# Mutating a minibinder against a DUF385 domain-containing protein

The target, a DUF385 domain-containing protein from Actinomycetes: MKVVNPVVRRLAARGKAGDTLLILHFTGRKSGRPFDVPAGYHLVDGRVTVFTNSGWRHNFAGGRDIHVTLHGARRPARAVLVAEPDEVTTVYRGLITELGPAKAQRRLGIRINVDRVPSYDEIREAVTASGLSMIHVTP

The starting 65-residue minibinder: NEEEEFKEIQRLYEEFLDLFAEEIKKRGPSLAIAIKQKEFDKELMKFLAERFPGLFPYVEDKEIS

Predicted structure:
């Protein structure tokens, strides 16, 4: 995007703001194989955040430099796994509160069986039972 | 081009979110919140591999190590 008229620049910015999926490009720590993992992401305090409890999350323990496709552009990024349950619960509940229960169910792929935002303790119990973690991706 | 491919992947992701939400609604009652993230991750990979195999060859979670 070196030479772009104002209309194209505005549309690109809107597209980036509306996108909710990224692609993690990394080499497996054990296998040495390249992987391209698609994931839904969320902006939390300006940080790109991916929730996962899949085994592949362990590739990001201790943080590492990778590439990410974000807003249609592949770029370098740092990805850091955060698995501390209170940190995960705080961020997850904050996001459910911001989206509202109905929208959060769709965006996070969860089921909320109460007519309210679940309490901190209710979410923490689910986080610990599932082993839910998050990955912060910093381009 | 890559930008057009990414826009299509993003459109497919929105479709996936609708399909997955409908699937988990069929489950019986559970606790106040049910987290289905591992299932979500698996089904997303399968969904995209079926539709974009050149970019997303199907890989099992356990192989991503």
């Amino acid at each position: 995007m070196k030479v772009v008229n104002p209309v194209v620049r505005r549309l690109a910015a809107r597209g980036k703001a509306g996108d909710t999926l990224l692609i993690l490009h990394f080499t497996g720590r054990k296998s040495g194989r390249p992987f391209d993992v698609p994931a839904g992401y969320h902006l939390v305090d300006g940080r790109v955040t991916v929730f996962t409890n899949s085994g592949w999350r362990h590739n990001f323990a201790g943080g590492r430099d990778i590439h990410v496709t974000l807003h249609g552009a592949r770029r370098p990024a740092r990805a850091v796994l955060v698995a501390e349950p209170d940190e995960v619960t705080t961020v997850y509940r904050g996001l459910i509160t911001e989206l509202g229960p109905a929208k959060a169910q769709r965006r996070l792929g969860i089921r909320i069986n109460v007519d309210r935002v679940p309490s901190y303790d209710e979410i923490r119990e689910a986080v610990t039972a599932s082993g839910l973690s998050m990955i912060h991706v910093t381009p | 081009n890559e930008e057009e491919e990414f826009k299509e992947i993003q459109r497919l992701y929105e479709e996936f979110l609708d399909l997955f939400a409908e699937e988990i609604k069929k489950r019986g009652p559970s606790l106040a919140i049910a987290i289905k993230q591992k299932e979500f991750d698996k089904e997303l990979m399968k969904f995209l591999a079926e539709r974009f195999p050149g970019l997303f060859p199907y890989v099992e979670d356990k192989e991503i190590s």

The site is broad. The binder's first helix runs past target residues Asp19 to Leu21 and the basic pair Arg106 and Arg107. Its short strand pairs with the target's backbone at Arg111, beside a largely nonpolar patch. Its second helix meets target Phe51 to Ser54, and its tail reaches target Phe35 and Trp56.

All structures and outcomes here are computed, by comparing predicted interfaces, and none is measured. Each candidate is made from and judged against the baseline, the best design so far.

## Phenylalanine 6 to aspartate, alanine 32 to threonine

What comes of adding polarity to the first helix and central loop? The pair is computed to be favorable and becomes the baseline. Binder Asp6 gives up the ring's contacts with target Leu21 and Thr69 but hydrogen-bonds to the Gly72 backbone. Binder Thr32 keeps its backbone bond to target Asn113 and also reaches Pro118. Either gain could contribute.

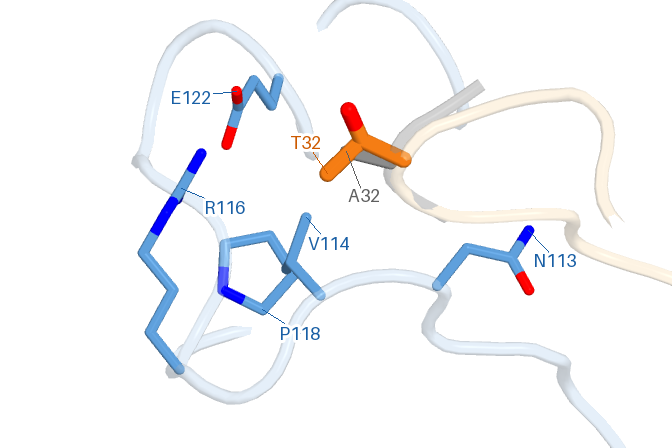
Alanine 32 to threonine near target Asn113, Pro118 and Glu122, with the old side chain gray, the new one orange and target residues blue. Dashes in these pictures mark polar contacts in a single prediction; only those that persist from model to model count as bonds in the text.

## Glutamine 10 to lysine, isoleucine 24 to alanine

How do these first-helix mutations fare? They are computed to be unfavorable. Binder Lys10 trades hydrogen bonds to the backbone of target Thr20 and Leu21 for a salt bridge with Asp19, while the small Ala24 loses target Ile110. The charge pair apparently cannot repay those losses.

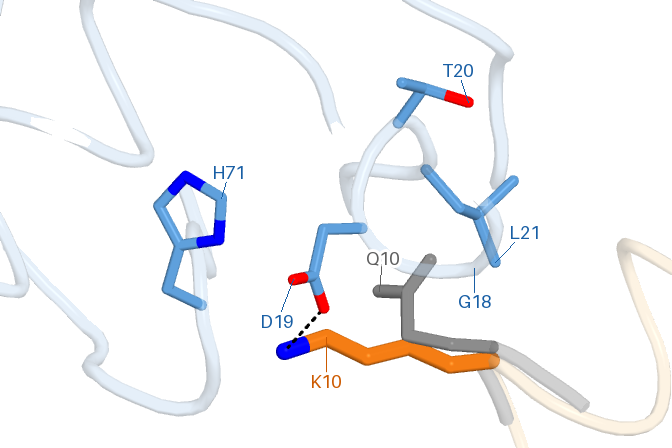
Glutamine 10 to lysine beside target Asp19, Thr20 and Leu21.

## Phenylalanine 40 to serine, valine 59 to alanine

What happens when side chains shrink in the second helix and tail? The result is computed to be strongly unfavorable, with no reliable binding arrangement. In the baseline, binder Phe40 covers target Gly109 and binder Val59 meets target Phe35, so lost nonpolar packing is a plausible cause.

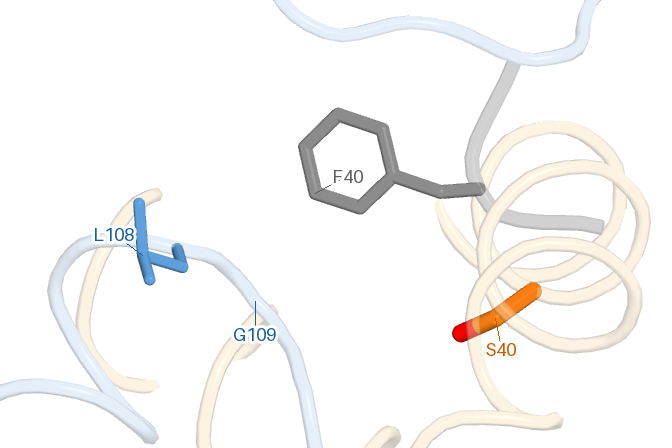
Phenylalanine 40 to serine beside target Leu108 and Gly109.

## Aspartate 18 to asparagine, leucine 48 to glutamate

What if the first helix loses an acid and the second gains one? This candidate is computed to be unfavorable. Binder Asn18 replaces a salt bridge to target Arg106 with a hydrogen bond. Binder Glu48 still touches target Pro38, whose nonpolar ring probably suits leucine better.

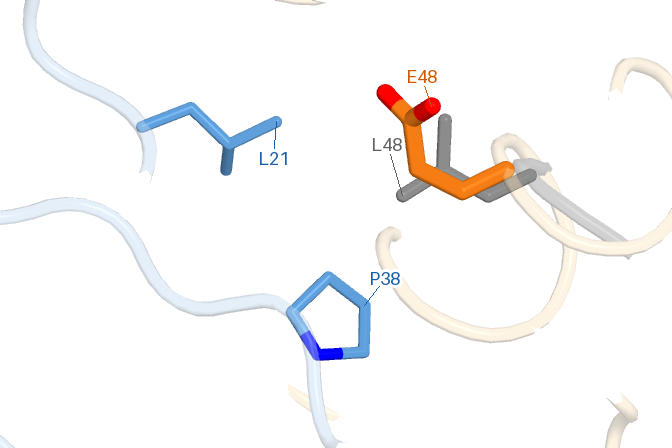
Leucine 48 to glutamate near target Leu21 and Pro38.

## Aspartate 41 to leucine, aspartate 61 to phenylalanine

How do nonpolar replacements in the second helix and tail compare? They are computed to be strongly unfavorable, and the binder cannot be placed with confidence. The original Asp41 hydrogen-bonds to target Thr52 and Ser54, and binder Asp61 to the backbone of target Gly55 and Trp56. Neither new side chain can make such bonds.

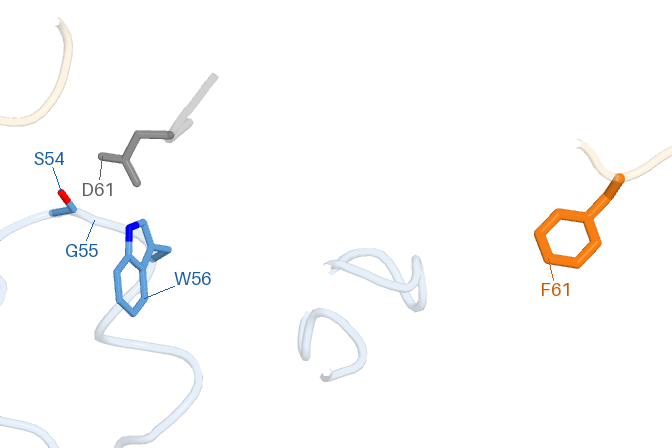
Aspartate 61 to phenylalanine, laid onto the earlier design's pose, near target Ser54, Gly55 and Trp56.

## Leucine 17 to phenylalanine, isoleucine 35 to valine

What follows from enlarging a first-helix residue and trimming a strand residue? Together they are computed to be unfavorable. Binder Val35 no longer reaches target Tyr92 or Val127, suggesting an underfilled patch. Binder Phe17 lies against target Arg106 and Arg107 as leucine does, but binder Asp6 loses target His71 and Gly72.

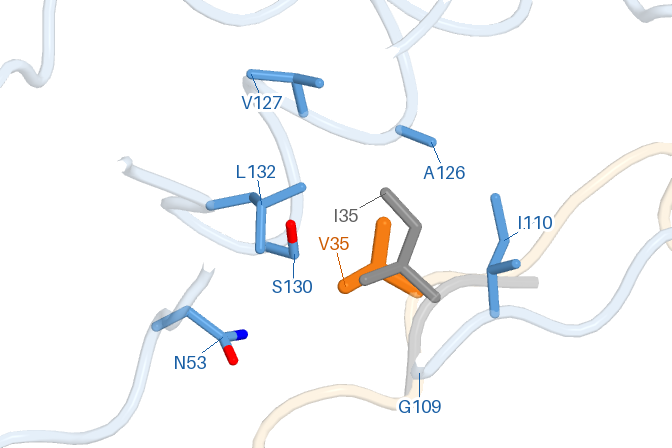
Isoleucine 35 to valine among target Ala126, Val127, Ser130 and Leu132.

## Leucine 31 to phenylalanine, leucine 44 to phenylalanine

What do aromatic rings do in the central loop and second helix? Their effect is computed to be unfavorable. Binder Phe31 retains the backbone bond to target Asn113, and binder Phe44 rests against target Leu21 and Pro38, which leucine only grazes. These contacts do not explain the decline.

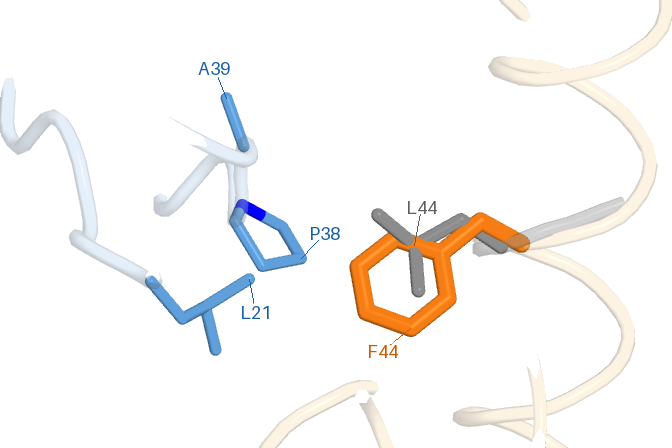
Leucine 44 to phenylalanine near target Leu21, Pro38 and Ala39.

## Glutamate 2 to lysine, aspartate 61 to phenylalanine

How does a charge reversal near the N-terminus combine with a ring in the tail? The combination is computed to be strongly unfavorable and yields no dependable complex. Binder Glu2 only brushes target Gly72, so suspicion falls on losing binder Asp61's hydrogen bonds, although that mutation is never tested alone.

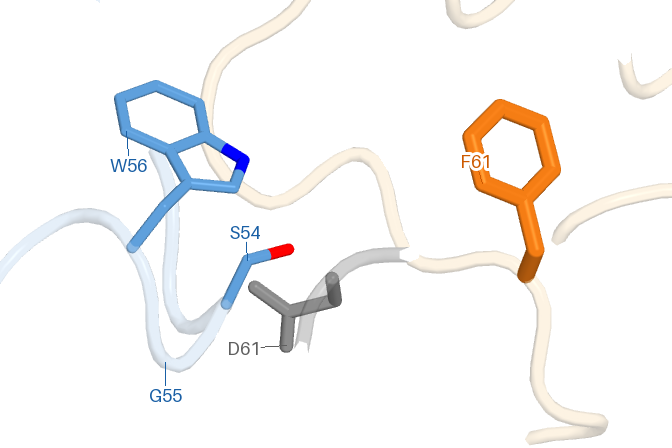
Aspartate 61 to phenylalanine, overlaid on the earlier design's pose, beside target Ser54 to Trp56.

## Leucine 17 to phenylalanine, proline 29 to isoleucine

What if the first-helix ring accompanies a branched residue in the central loop? This pair is computed to be unfavorable. Binder Ile29 makes fuller contact with target Arg111, and binder Phe17 keeps both neighboring target arginines. Again binder Asp6 loses its partners while Ile9 gains target Arg10 and Leu11, suggesting that the ring shifts the helix.

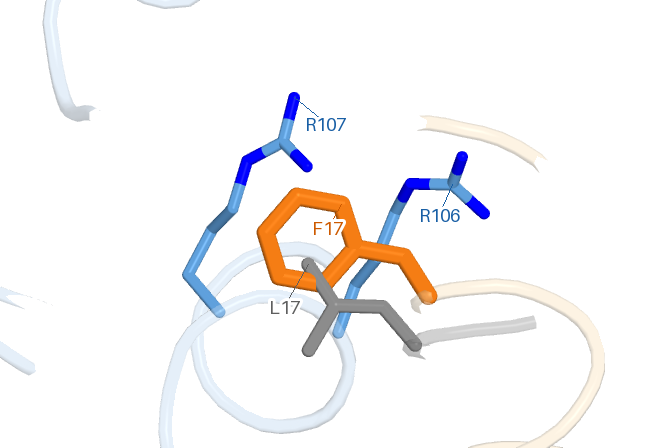
Leucine 17 to phenylalanine against target Arg106 and Arg107.

## Alanine 34 to arginine, glutamine 37 to glutamate

How do new charges in the strand and second helix fare? They are computed to be strongly unfavorable, leaving the binder's position uncertain. In the baseline, binder Gln37 hydrogen-bonds to the backbone of target Phe51, and binder Ala34 pairs with target Arg111. A partly buried acid or repulsion between arginines could be responsible.

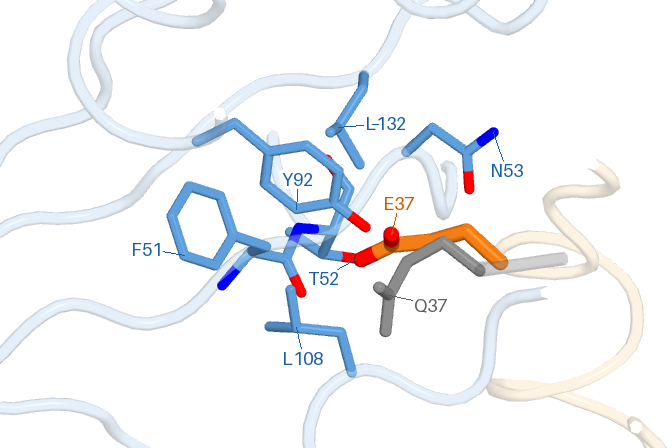
Glutamine 37 to glutamate, laid onto the earlier design's pose, among target Phe51, Thr52 and Leu132.

## Threonine 32 to proline, alanine 34 to aspartate

What results from a proline just before the strand and an acid within it? The candidate is computed to be favorable and becomes the baseline. Both positions keep their backbone pairing, and binder Asp34 adds a hydrogen bond to target Asn113. Binder Pro32 loses target Val114 and Pro118 but may stiffen the loop.

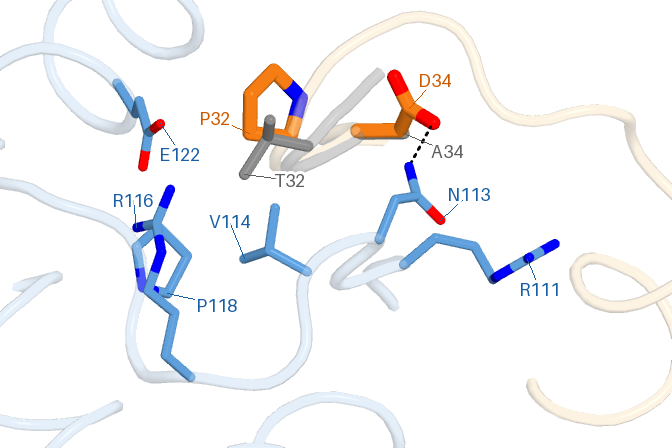
Threonine 32 to proline and alanine 34 to aspartate near target Arg111, Asn113 and Glu122.

## Glutamate 14 to lysine, glutamine 37 to serine

What if a first-helix charge flips and a second-helix residue shortens? The net effect is computed to be about neutral, so the baseline stays. Binder Lys14 forfeits salt bridges to target Arg106 and Arg107. Binder Ser37 loses target Phe51 and Leu132 but hydrogen-bonds to Asn53, which may compensate.

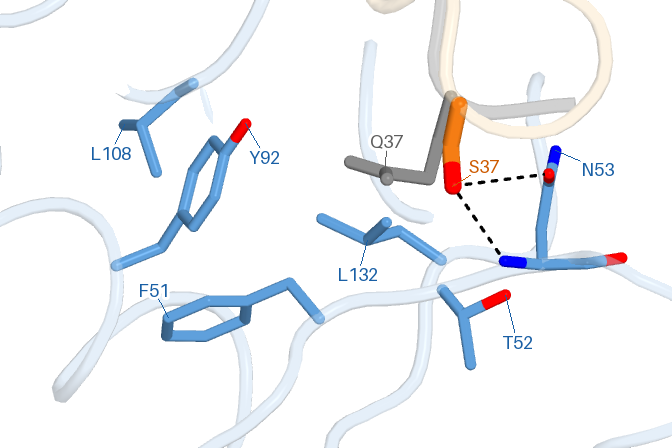
Glutamine 37 to serine near target Phe51, Thr52 and Asn53.

## Aspartate 6 to glutamine, proline 32 to methionine

How do longer side chains in the first helix and central loop compare? They are computed to be roughly neutral and are not kept. Binder Gln6 preserves the contacts with target His71 and Gly72, while binder Met32 keeps its backbone bond and adds target Val114. Both positions seem tolerant.

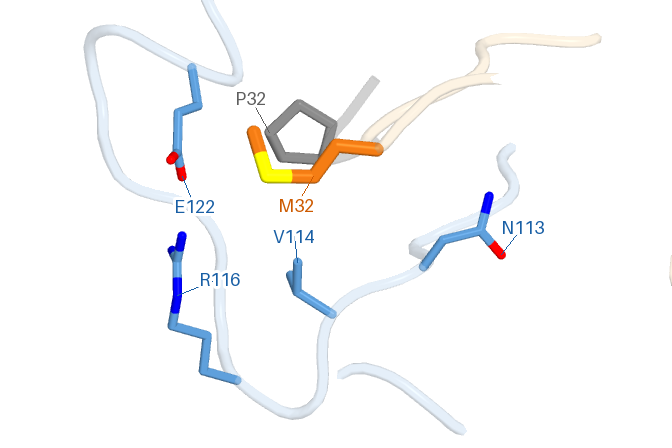
Proline 32 to methionine near target Asn113, Val114 and Glu122.

## Leucine 17 to glutamine, proline 32 to glutamine

What do amides bring to the first helix and central loop? The outcome is computed to be about neutral, leaving the baseline unchanged. Binder Gln17 adds a hydrogen bond to the backbone of target Arg107, perhaps offset by binder Glu14 losing its salt bridges. Binder Gln32 exchanges target Glu122 for Val114.

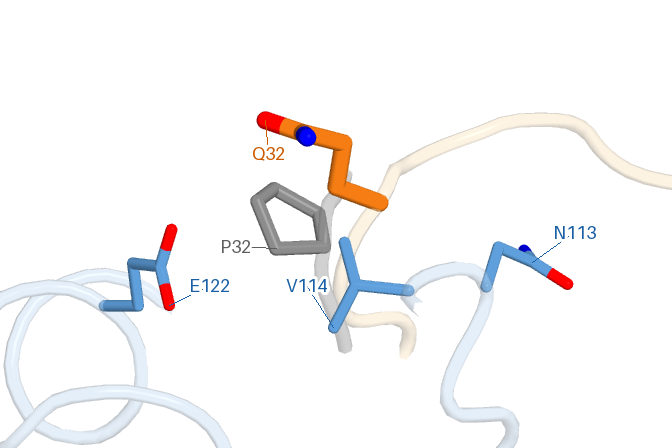
Proline 32 to glutamine beside target Asn113, Val114 and Glu122.

## Isoleucine 24 to aspartate, aspartate 41 to proline

What happens with an acid in the first helix and a proline in the second? This is computed to be strongly unfavorable. Binder Asp24 loses the nonpolar contact with target Ile110. Binder Pro41 lacks the hydrogen bonds to target Thr52 and Ser54 and may distort its helix, since binder Gln37 also loses target Phe51 and Thr52.

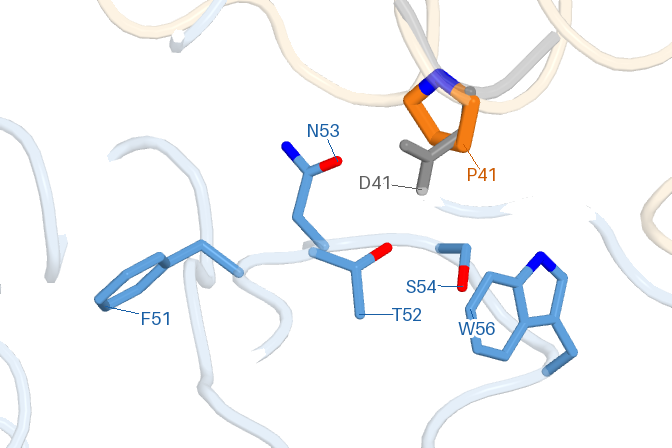
Aspartate 41 to proline near target Thr52, Asn53 and Ser54.

## Leucine 17 to phenylalanine, aspartate 34 to threonine

How does the first-helix ring fare alongside an uncharged strand residue? The pair is computed to be strongly unfavorable. Binder Phe17 gains target Asp19, but binder Asp6 again loses its partners. Binder Thr34 keeps the backbone pairing while dropping the hydrogen bond to target Asn113, possibly adding to the cost.

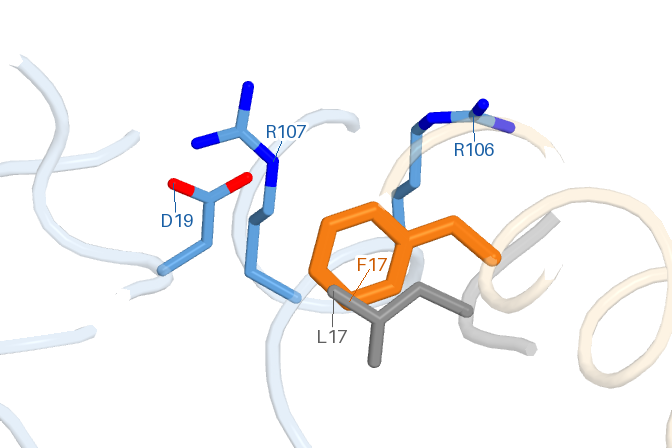
Leucine 17 to phenylalanine near target Asp19, Arg106 and Arg107.

## Glutamine 10 to tyrosine, isoleucine 33 to valine

What about a bulkier first-helix residue and a smaller strand residue? These mutations are computed to be unfavorable. Binder Val33 keeps its partners and adds target Ala126. Binder Tyr10 bonds to the backbone of target His71 instead of Thr20 and Leu21, a loss shared with lysine here and the likelier cause.

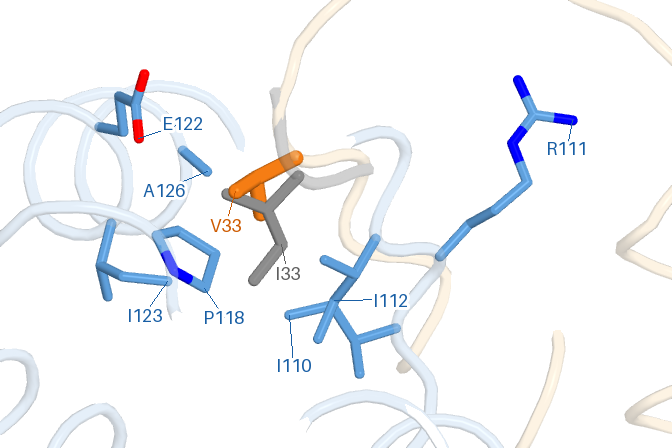
Isoleucine 33 to valine among target Ile110, Pro118, Ile123 and Ala126.

## Aspartate 34 to tryptophan, serine 65 to tyrosine

What do large rings do in the strand and at the tail's tip? They are computed to be about neutral and are not carried forward. Binder Trp34 swaps the hydrogen bond to target Asn113 for packing against Arg111. Binder Tyr65 adds target His58 and Asn59. New packing may balance the lost bond.

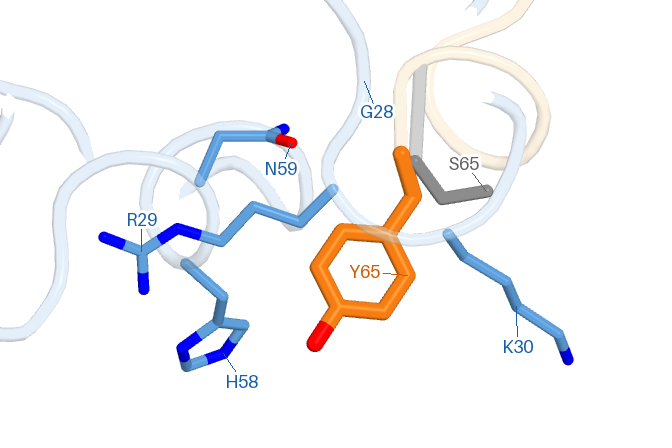
Serine 65 to tyrosine near target Lys30, His58 and Asn59.

## Leucine 17 to glutamine, lysine 36 to phenylalanine

How does a first-helix amide combine with a ring just after the strand? This candidate is computed to be favorable and becomes the baseline. Binder Gln17 gives up target Arg106 but hydrogen-bonds to the Arg107 backbone, and binder Asp18 gains a salt bridge to that same arginine. Binder Phe36 pairs backbones with target Gly109, which lysine scarcely reaches, possibly extending the strand pairing. Neither mutation is tested alone.

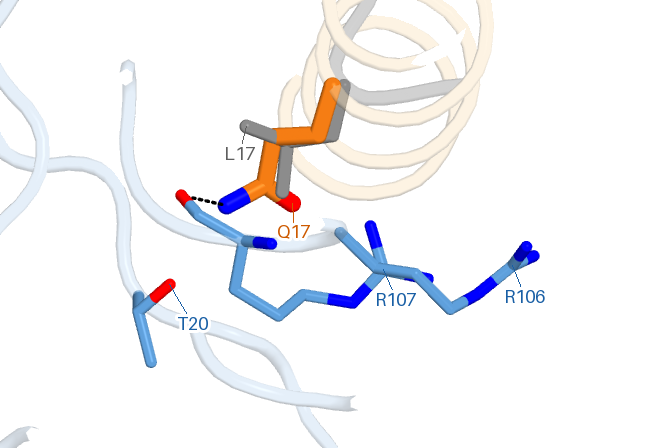
Leucine 17 to glutamine near target Thr20, Arg106 and Arg107.

## What this target wants from a binder

That last candidate is the best overall, computed to be far more favorable than the start, with a confidently predicted interface. It carries Asp6, Gln17, Pro32, Asp34 and Phe36.

Its sequence: NEEEEDKEIQRLYEEFQDLFAEEIKKRGPSLPIDIFQKEFDKELMKFLAERFPGLFPYVEDKEIS

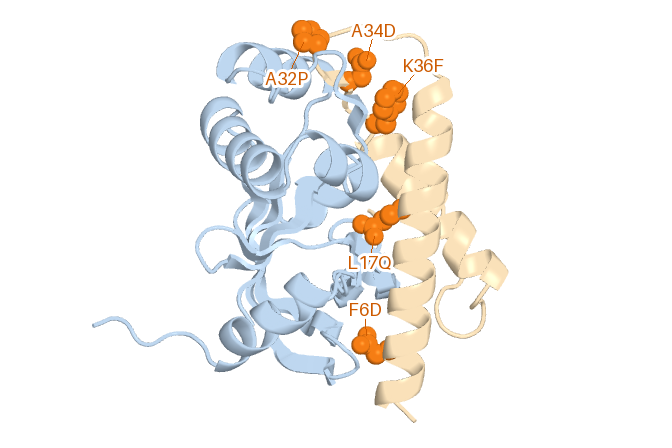
The final complex, with the target pale blue, the binder pale orange and side chains that differ from the start as orange spheres.

Because the mutations come in pairs, lessons about single positions are inferences. The predictions favor backbone pairing from binder positions 32, 34 and 36 to target Asn113, Arg111 and Gly109. Positions 32 and 34 accept varied side chains, while binder Ile33 and Ile35 supply nonpolar bulk to the adjacent patch.

They also favor hydrophobic side chains at binder positions 24, 40, 48 and 59, and polar groups facing the target's backbone and hydroxyls: glutamine at 10 and 17, and aspartate at 41 and 61. Binder Glu14's salt bridges appear dispensable.

The predictions argue against phenylalanine at 17, lysine or tyrosine at 10, nonpolar replacements at 41 or 61, arginine at 34 combined with glutamate at 37, and shrinking or charging the hydrophobic contact residues.